The target is the copper chaperone CopZ from Actinomycetes.

Target sequence: MAEKVTLKVLGMDCTGCEQRLGTALRRLEGVSEATADHVTGDLTLRYDPAITTRAALIERVQTAGYEVGGGSGK

Starting minibinder: SPEREEMIELIAVKAAGDLHRLFGMSSEEADRMAERLARIAVAAGGDRRRFEREFARVLLPRFPGKREALRRMVARVHRVYRRAEEVMRRRRAR

Here is the predicted structure of the unmutated complex.
């Protein structure tokens, strides 16, 4: 079953970066939806928890050079 | 290779943002340039001095007063490369 999560992504401030970040997340196995909004900093994801984890999603955002706000870690 | 393309993709995310933020490029222009620079970065194989030389060759003719921005972008993009390489290495481990 797919789960939905919204991560707060820090430093995302252009349309191009939101589109590319969404694409990078969608390529991760188990992710079916990934939509980033640079105005709010929200990254909304749908993923299969049998295939991947919230921690793996956060790691991919961090790998791309962005920080994830306290809503994921606290 | 799929790993090379994945690295290019991750690096292009950071490069597009920095081109917009530090160099003032439009989103569309930054997107195209980010792809070009990401492929250059992967071809350089993590060599930070080569990143800087190649990025300078592409960007400084157009932005001659932006050497500081270039150095900051190179540092950020190189960090993305190293993190991506580490992630790929962990995936290949048994």
């Amino acid at each position: 079953m797919a789960e939905k999560v919204t991560l707060k992504v820090l430093g995302m401030d252009c349309t191009g970066c939101e589109q590319r970040l969404g694409t990078a997340l969608r390529r991760l196995e188990g992710v079916s939806e990934a939509t980033a909004d640079h105005v709010t900093g929200d990254l909304t994801l749908r993923y299969d928890p049998a295939i991947t984890t919230r921690a793996a999603l956060i790691e991919r955002v961090q790998t791309a050079g962005y920080e994830v706000g306290g809503g994921s870690g606290k | 290779s799929p790993e090379r393309e994945e690295m290019i993709e991750l690096i292009a995310v950071k490069a597009a943002g920095d081109l917009h933020r530090l160099f003032g490029m439009s989103s569309e222009e930054a997107d195209r340039m980010a792809e070009r620079l990401a492929r250059i970065a992967v071809a350089a194989g993590g060599d930070r001095r080569r990143f800087e030389r190649e990025f300078a060759r592409v960007l400084l003719p157009r932005f001659p007063g932006k050497r500081e921005a270039l150095r900051r972008m190179v540092a950020r993009v190189h960090r993305v490369y190293r993190r991506a390489e580490e992630v790929m290495r962990r995936r290949r481990a048994r």

All structures and outcomes described here come from computational prediction, and none has been confirmed by experiment.

## Variant 1: positions 13, 17 and 27

With Val13 to Ile, Gly17 to Asp and Ser27 to Asp, the binder is predicted to associate with CopZ more readily than the starting design. Ile13, in the binder's first helix, keeps valine's packing against target Arg20, Leu21 and Tyr66 but loses the Ala64 contact and a backbone hydrogen bond to Tyr66. Where glycine offered little, Asp17 meets target Cys17 and hydrogen bonds to Tyr66, despite lying near the negative target Asp13. Binder Asp27 only grazes the surface, while Lys14 gains packing against target Gly65 and Tyr66. All three replacements enter the template, the best design so far.

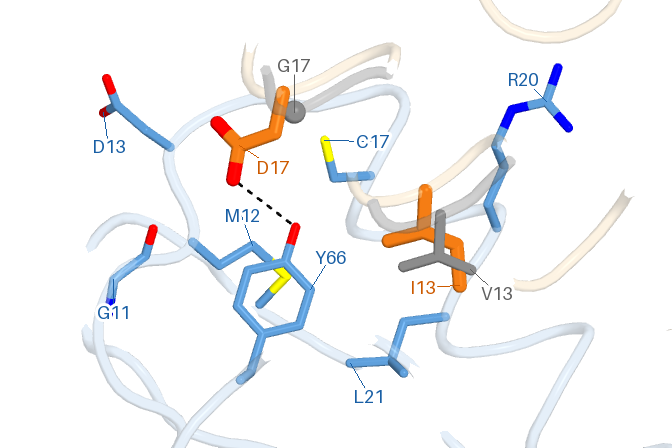
Val13 to Ile and Gly17 to Asp, with old side chains gray, new ones orange, and target residues, including Cys17, Leu21 and Tyr66, blue. Only one of the repeated predictions is pictured each time, with dashes for its possible hydrogen bonds; the text follows the consensus of the predictions, so the two can differ.

## Variant 2: positions 17 and 21

Asp17 to Pro with Arg21 to Lys is predicted to be very detrimental to binding. In the template, these residues hydrogen bond to target Tyr66 and the target Gly11 backbone, respectively. The variant cannot be placed reliably, perhaps because proline distorts the first helix. The template stays.

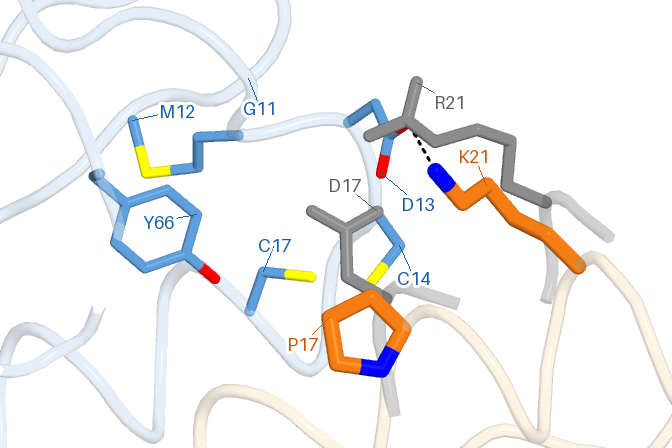
Asp17 to Pro and Arg21 to Lys, with target Gly11, Asp13 and Tyr66.

## Variant 3: positions 35 and 91

In the variant carrying Glu35 to Asp and Arg91 to Trp, the binder's modelled hold is weaker. Glu35 had brushed target Arg20, and Arg91 sat near the like charge of target Arg60; neither new residue makes a lasting contact. Removing that apparent repulsion does not rescue the pair, and binder Arg83 loses its hydrogen bond to the target Gln62 backbone. Neither is kept.

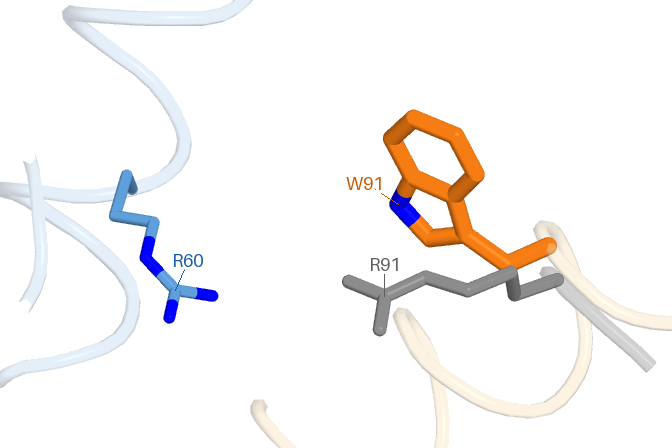
Arg91 to Trp, with target Arg60.

## Variant 4: positions 10 and 14

The binder is altered by Leu10 to Phe and Lys14 to Pro, and its predicted grip loosens sharply. Leu10 had rested against target Arg60, and Lys14 against target Gly65 and Tyr66, donating a hydrogen bond to the Gly65 backbone. No dependable complex emerges. Proline cannot supply that bond and may bend the helix, though the bulkier phenylalanine could contribute. Both are dropped.

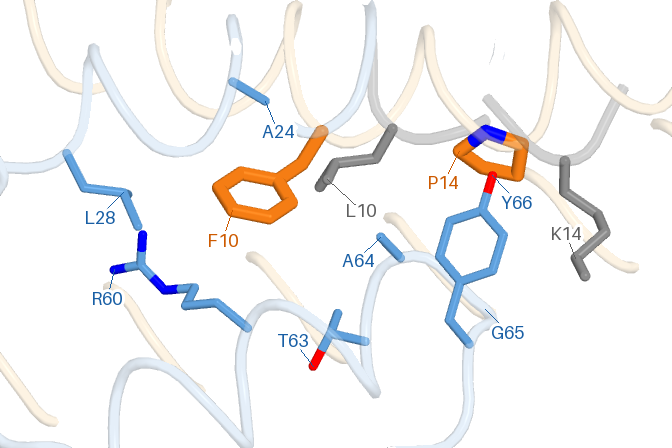
Leu10 to Phe and Lys14 to Pro, with target Arg60, Gly65 and Tyr66.

## Variant 5: positions 20 and 83

His20 to Ile with Arg83 to Gln is expected to make a worse binder. Ile20 touches target Cys14 as histidine did. In the fourth helix, Gln83 still meets target Thr63 but lacks arginine's bond to the Gln62 backbone, possibly for want of reach. Binder Asp17 also loses its bond to target Tyr66. The template stands.

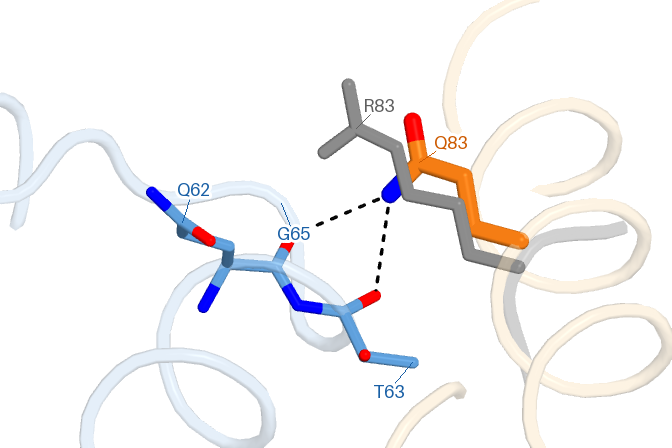
Arg83 to Gln, with target Gln62 and Thr63.

## Variant 6: positions 6 and 80

In the model, Glu6 to Asp and Val80 to Tyr appear to leave the design worse at binding. Asp6 preserves the salt bridge to target Arg60, while Tyr80 lies against target Gly65 instead of Ala64. Binder Lys14 and Asp17 lose their hydrogen bonds to target Gly65 and Tyr66, so the ring may be crowding that loop. Neither replacement is retained.

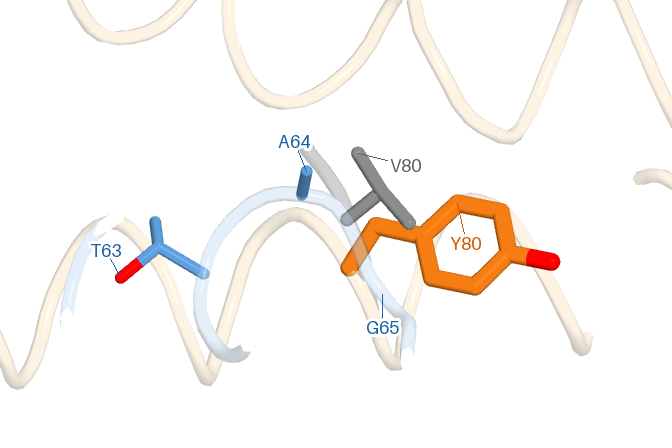
Val80 to Tyr, with target Ala64 and Gly65.

## Variant 7: positions 20 and 31

With His20 to Glu and Asp31 to Glu, the binder is predicted to associate far less readily than the template. Position 20 still contacts target Cys14. Asp31, in the second helix, had held target Arg20 through a salt bridge and a backbone hydrogen bond, whereas Glu31 hardly engages it. Its charge is unchanged, which suggests geometry matters, although the new charge at 20 may also cost something. Both are discarded.

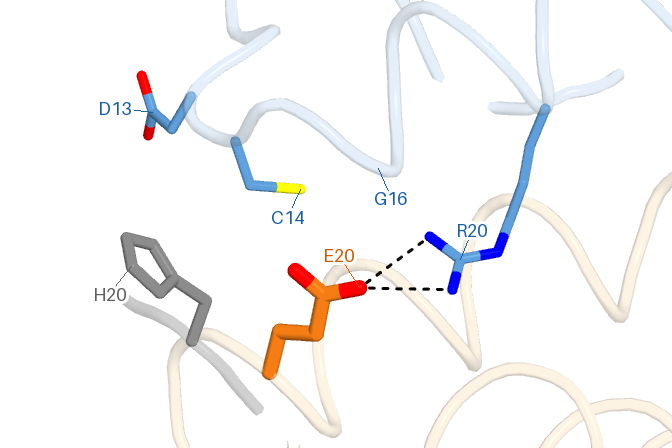
His20 to Glu, with target Asp13 and Cys14.

## Variant 8: positions 13 and 16

Ile13 to Tyr with Ala16 to Tyr is computed to harm binding severely. Ile13 had fitted among target Arg20, Leu21 and Tyr66, with Ala16 just grazing target Cys14 and Cys17. Two aromatic rings may exceed the room available, but there is no trustworthy bound structure to confirm it. The template is unchanged.

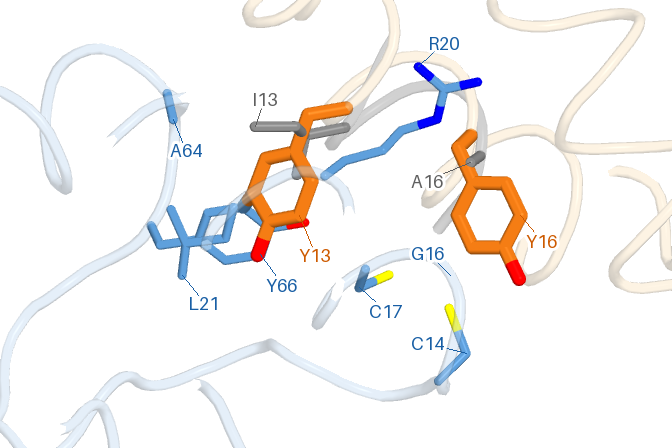
Ile13 to Tyr and Ala16 to Tyr, with target Cys14, Cys17, Leu21 and Tyr66.

## Variant 9: positions 35 and 80

With Glu35 to Trp and Val80 to Asn, the binder's predicted hold weakens. Trp35 loses glutamate's marginal contact with target Arg20, and the polar Asn80 gives up valine's packing against target Ala64, a methyl group that presumably prefers a nonpolar neighbour. Hydrogen bonds from binder Lys14 and Asp31 also disappear. The pair is set aside.

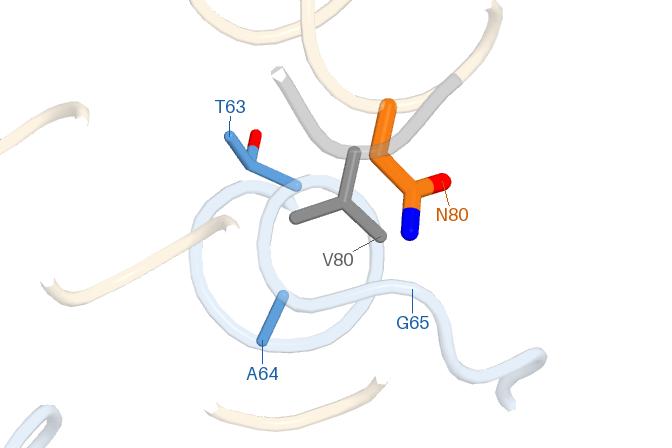
Val80 to Asn, with target Thr63, Ala64 and Gly65.

## Variant 10: positions 6, 12 and 83

The replacements are Glu6 to Asp, Ala12 to Asp and Arg83 to Ser, and the modelled grip becomes much looser. Asp6 still pairs with target Arg60, but Asp12 loses alanine's packing against target Arg20. The short Ser83 forfeits the bond to target Gln62 and only skims Thr63. Binder Lys14 also releases target Gly65 and Tyr66. No single replacement can be blamed, and none is kept.

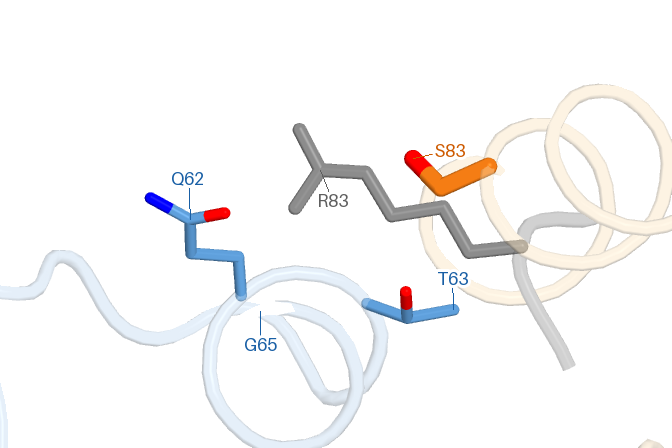
Arg83 to Ser, with target Gln62 and Thr63.

## Variant 11: positions 18 and 42

Asp18 to Glu with Val42 to Ala is expected to make a better binder. Neither position contacts CopZ consistently, before or after. Binder Val87 gains packing against target Glu59, but the contacts do not really explain the improvement. This variant becomes the template.

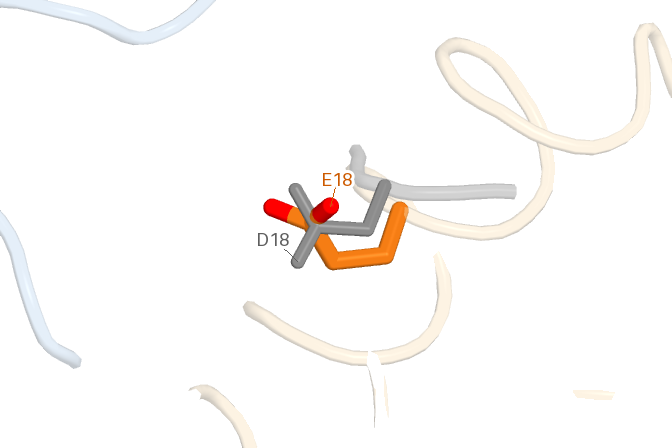
Asp18 to Glu, with no target residue near enough to draw.

## Variant 12: positions 14 and 17

In the model, Lys14 to Arg and Asp17 to Asn appear to leave binding about the same. Arg14 keeps lysine's contacts with target Gly65 and Tyr66 and adds a bond to the Ala64 backbone. Asn17 retains the contacts with target Cys17 and Tyr66 and also hydrogen bonds to target Asp13. The extra bonds bring no clear gain, so the template keeps Lys14 and Asp17.

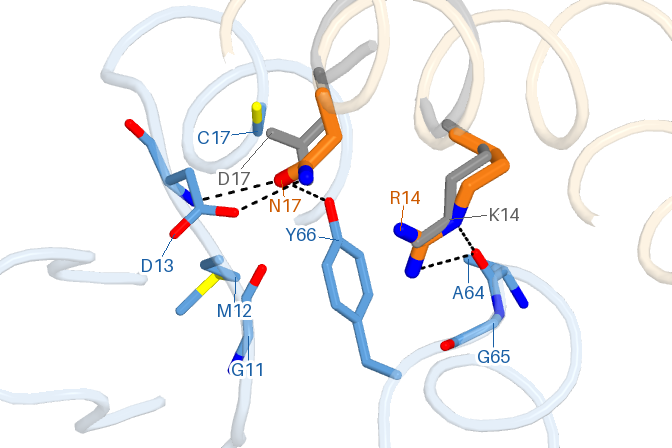
Lys14 to Arg and Asp17 to Asn, with target Asp13, Ala64, Gly65 and Tyr66.

## Variant 13: positions 14 and 17 again

With Lys14 to Phe and Asp17 to Asn, the binder is predicted to associate far less readily. Asn17 still bonds to target Tyr66, but Phe14 merely touches target Gly65, losing the backbone bond and the Tyr66 packing. Binder Ile13, Arg21 and Asp31 lose contacts too. Only position 14 differs from the previous variant, which implicates phenylalanine, probably because this loop favors a flexible hydrogen bond donor. The template stays.

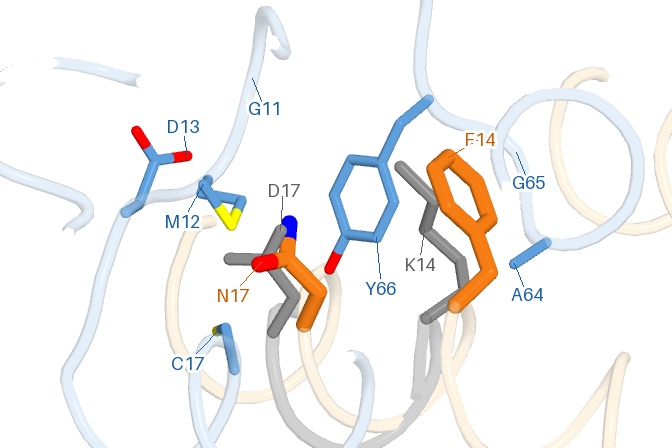
Lys14 to Phe and Asp17 to Asn, with target Cys17, Gly65 and Tyr66.

## Variant 14: positions 33 and 55

Met33 to Lys with Phe55 to Leu is predicted to benefit binding. These positions, in the second and third helices, have no persistent target contact in either form. Binder Glu35 loses a salt bridge to target Arg20, and binder Asp17 approaches the like charge of target Asp13, so the contacts leave the gain unexplained. Both replacements join the template.

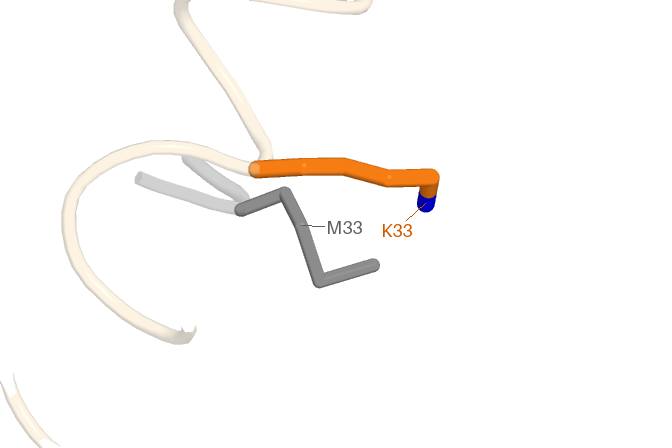
Met33 to Lys, with no target residue close enough to show.

## Variant 15: positions 6 and 9

In the variant with Glu6 to Phe and Glu9 to Gly, the computed hold is much weaker. Glu6 had paired with target Arg60, and Glu9 with target Arg27 while resting against Ala24. No convincing bound arrangement remains. Losing both acids plausibly unmoors this end of the helix, and glycine may destabilize it further. Neither is adopted.

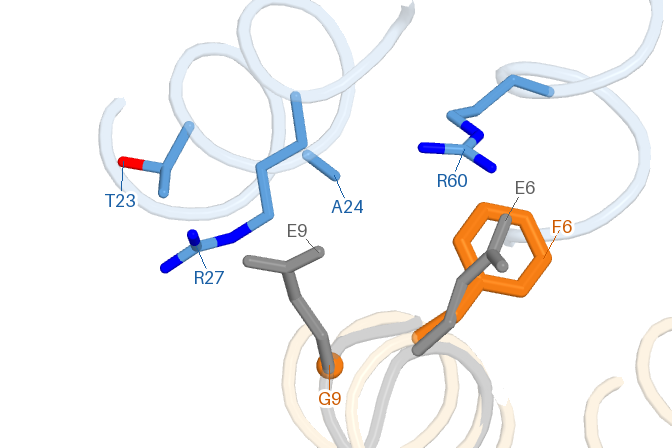
Glu6 to Phe and Glu9 to Gly, laid onto the template's pose, with target Ala24, Arg27 and Arg60.

## Variant 16: positions 10, 17 and 35

The binder takes Leu10 to Lys, Asp17 to Ala and Glu35 to Lys, and its predicted grip loosens greatly. Its placement is uncertain, so any explanation rests on the template. There, Leu10 and Glu35 lie by target Arg60 and Arg20, where lysines could be repelled, and Asp17 makes bonds to target Tyr66 and the Asp13 backbone that an alanine side chain cannot. All three are dropped.

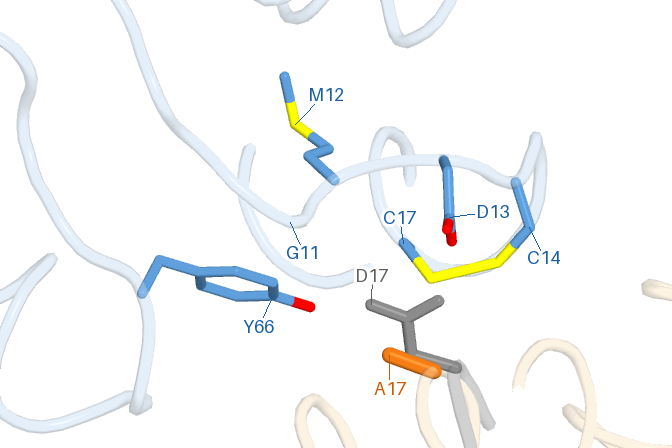
Asp17 to Ala, with target Asp13, Cys17 and Tyr66.

## Variant 17: positions 35 and 51

Glu35 to Asp with Phe51 to Glu is expected to give a better binder. Asp35 forms a salt bridge with target Arg20, which Glu35 only brushed, while position 51 stays off the interface. Binder Glu6 and Ala12 lose some packing. Asp35 made no such bridge in variant 3, so its contribution seems to depend on the surrounding sequence, and Glu51 may share the credit. Both enter the template.

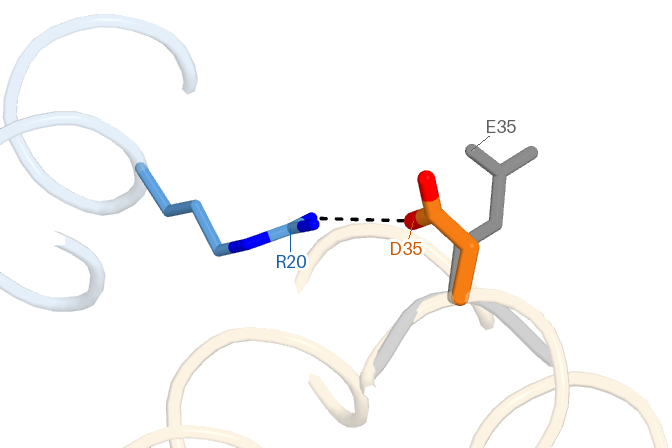
Glu35 to Asp, with target Arg20.

## Variant 18: positions 12, 21 and 27

In the model, Ala12 to Trp, Arg21 to Glu and Asp27 to Leu appear to leave binding far worse. In the template, Arg21 pairs with target Asp13 and bonds to the Gly11 backbone, while Asp27 now hydrogen bonds to target Thr15 and the backbone of Thr15 and Gly16. The variant yields no reliable complex. Charge reversal, lost hydrogen bonds and a bulky Trp12 beside target Arg20 could each contribute. The template stands.

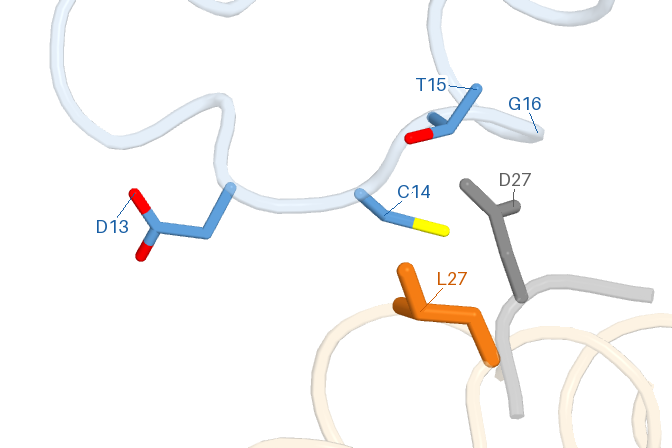
Asp27 to Leu, with target Cys14, Thr15 and Gly16.

## Variant 19: positions 13 and 17

With Ile13 to Val and Asp17 to Gly, both returns to the starting residues, the binder is predicted to associate less readily. Val13 trades target Cys17 for Ala64, and Gly17 loses the hydrogen bonds to target Tyr66 and the Asp13 backbone. Binder Asp35 also loses its salt bridge. This supports Ile13 and Asp17 as a pair, without separating them, and both stay.

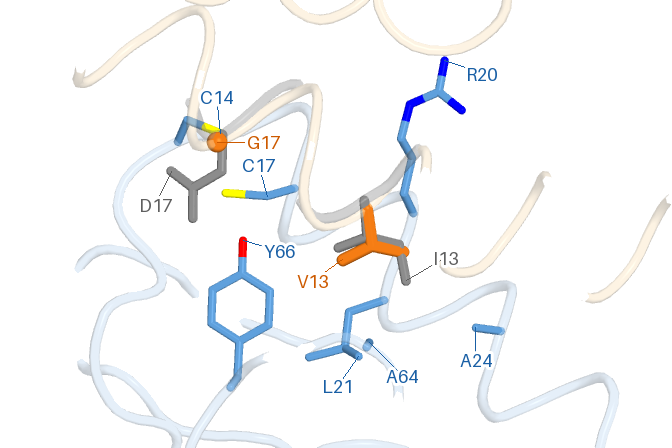
Ile13 to Val and Asp17 to Gly, with target Cys17, Leu21, Ala64 and Tyr66.

## The resulting design

The best design is variant 17, predicted to bind far better than the start. It carries Val13 to Ile, Gly17 to Asp, Asp18 to Glu, Ser27 to Asp, Met33 to Lys, Glu35 to Asp, Val42 to Ala, Phe51 to Glu and Phe55 to Leu.

Final sequence: SPEREEMIELIAIKAADELHRLFGMSDEEADRKADRLARIAAAAGGDRRREERELARVLLPRFPGKREALRRMVARVHRVYRRAEEVMRRRRAR

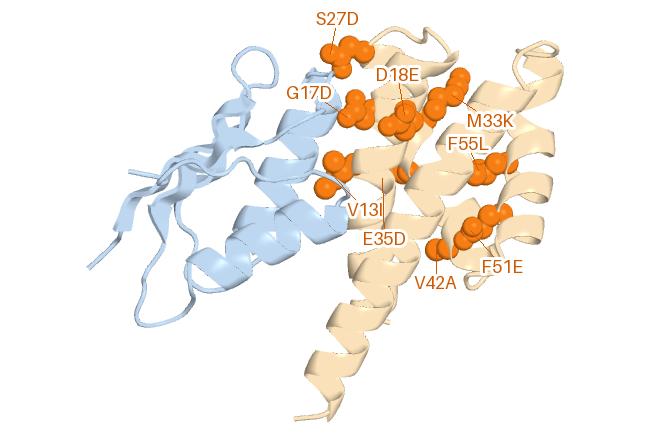
The whole final complex, with CopZ pale blue, the binder pale orange, and side chains that differ from the start as orange spheres.

## What CopZ wants from a binder

Because replacements always came in groups, most preferences at single positions are inferences. The predictions favor a first helix centred on a medium-sized aliphatic residue, Ile13, against target Cys17, Arg20, Leu21 and Tyr66. Beside it they favor a long hydrogen bond donor at 14, Lys or Arg, for the target Gly65 backbone, and a short polar residue at 17, Asp or Asn, for target Tyr66.

Around this centre, the favored designs match the target's charges. Binder Glu6 and Glu9 face target Arg60 and Arg27, binder Asp31 and Asp35 face target Arg20, and binder Arg21 and Arg90 face target Asp13 and Glu59. Binder Asp27 hydrogen bonds to target Thr15 and Gly16, and the long binder Arg83 reaches the target Gln62 backbone. Binder Leu10, His20 and Val80 add packing against target Arg60, Cys14 and Ala64, respectively. Positions away from the interface can also improve predicted binding, for reasons the contacts do not reveal.

The predictions disfavor designs with proline in the first helix, aromatic bulk at 13, 14 or 16, or lost or reversed charges opposite the target's charged residues. They also go against variants that lengthen Asp31, shorten Arg83, or exchange Val80 for a large or polar side chain.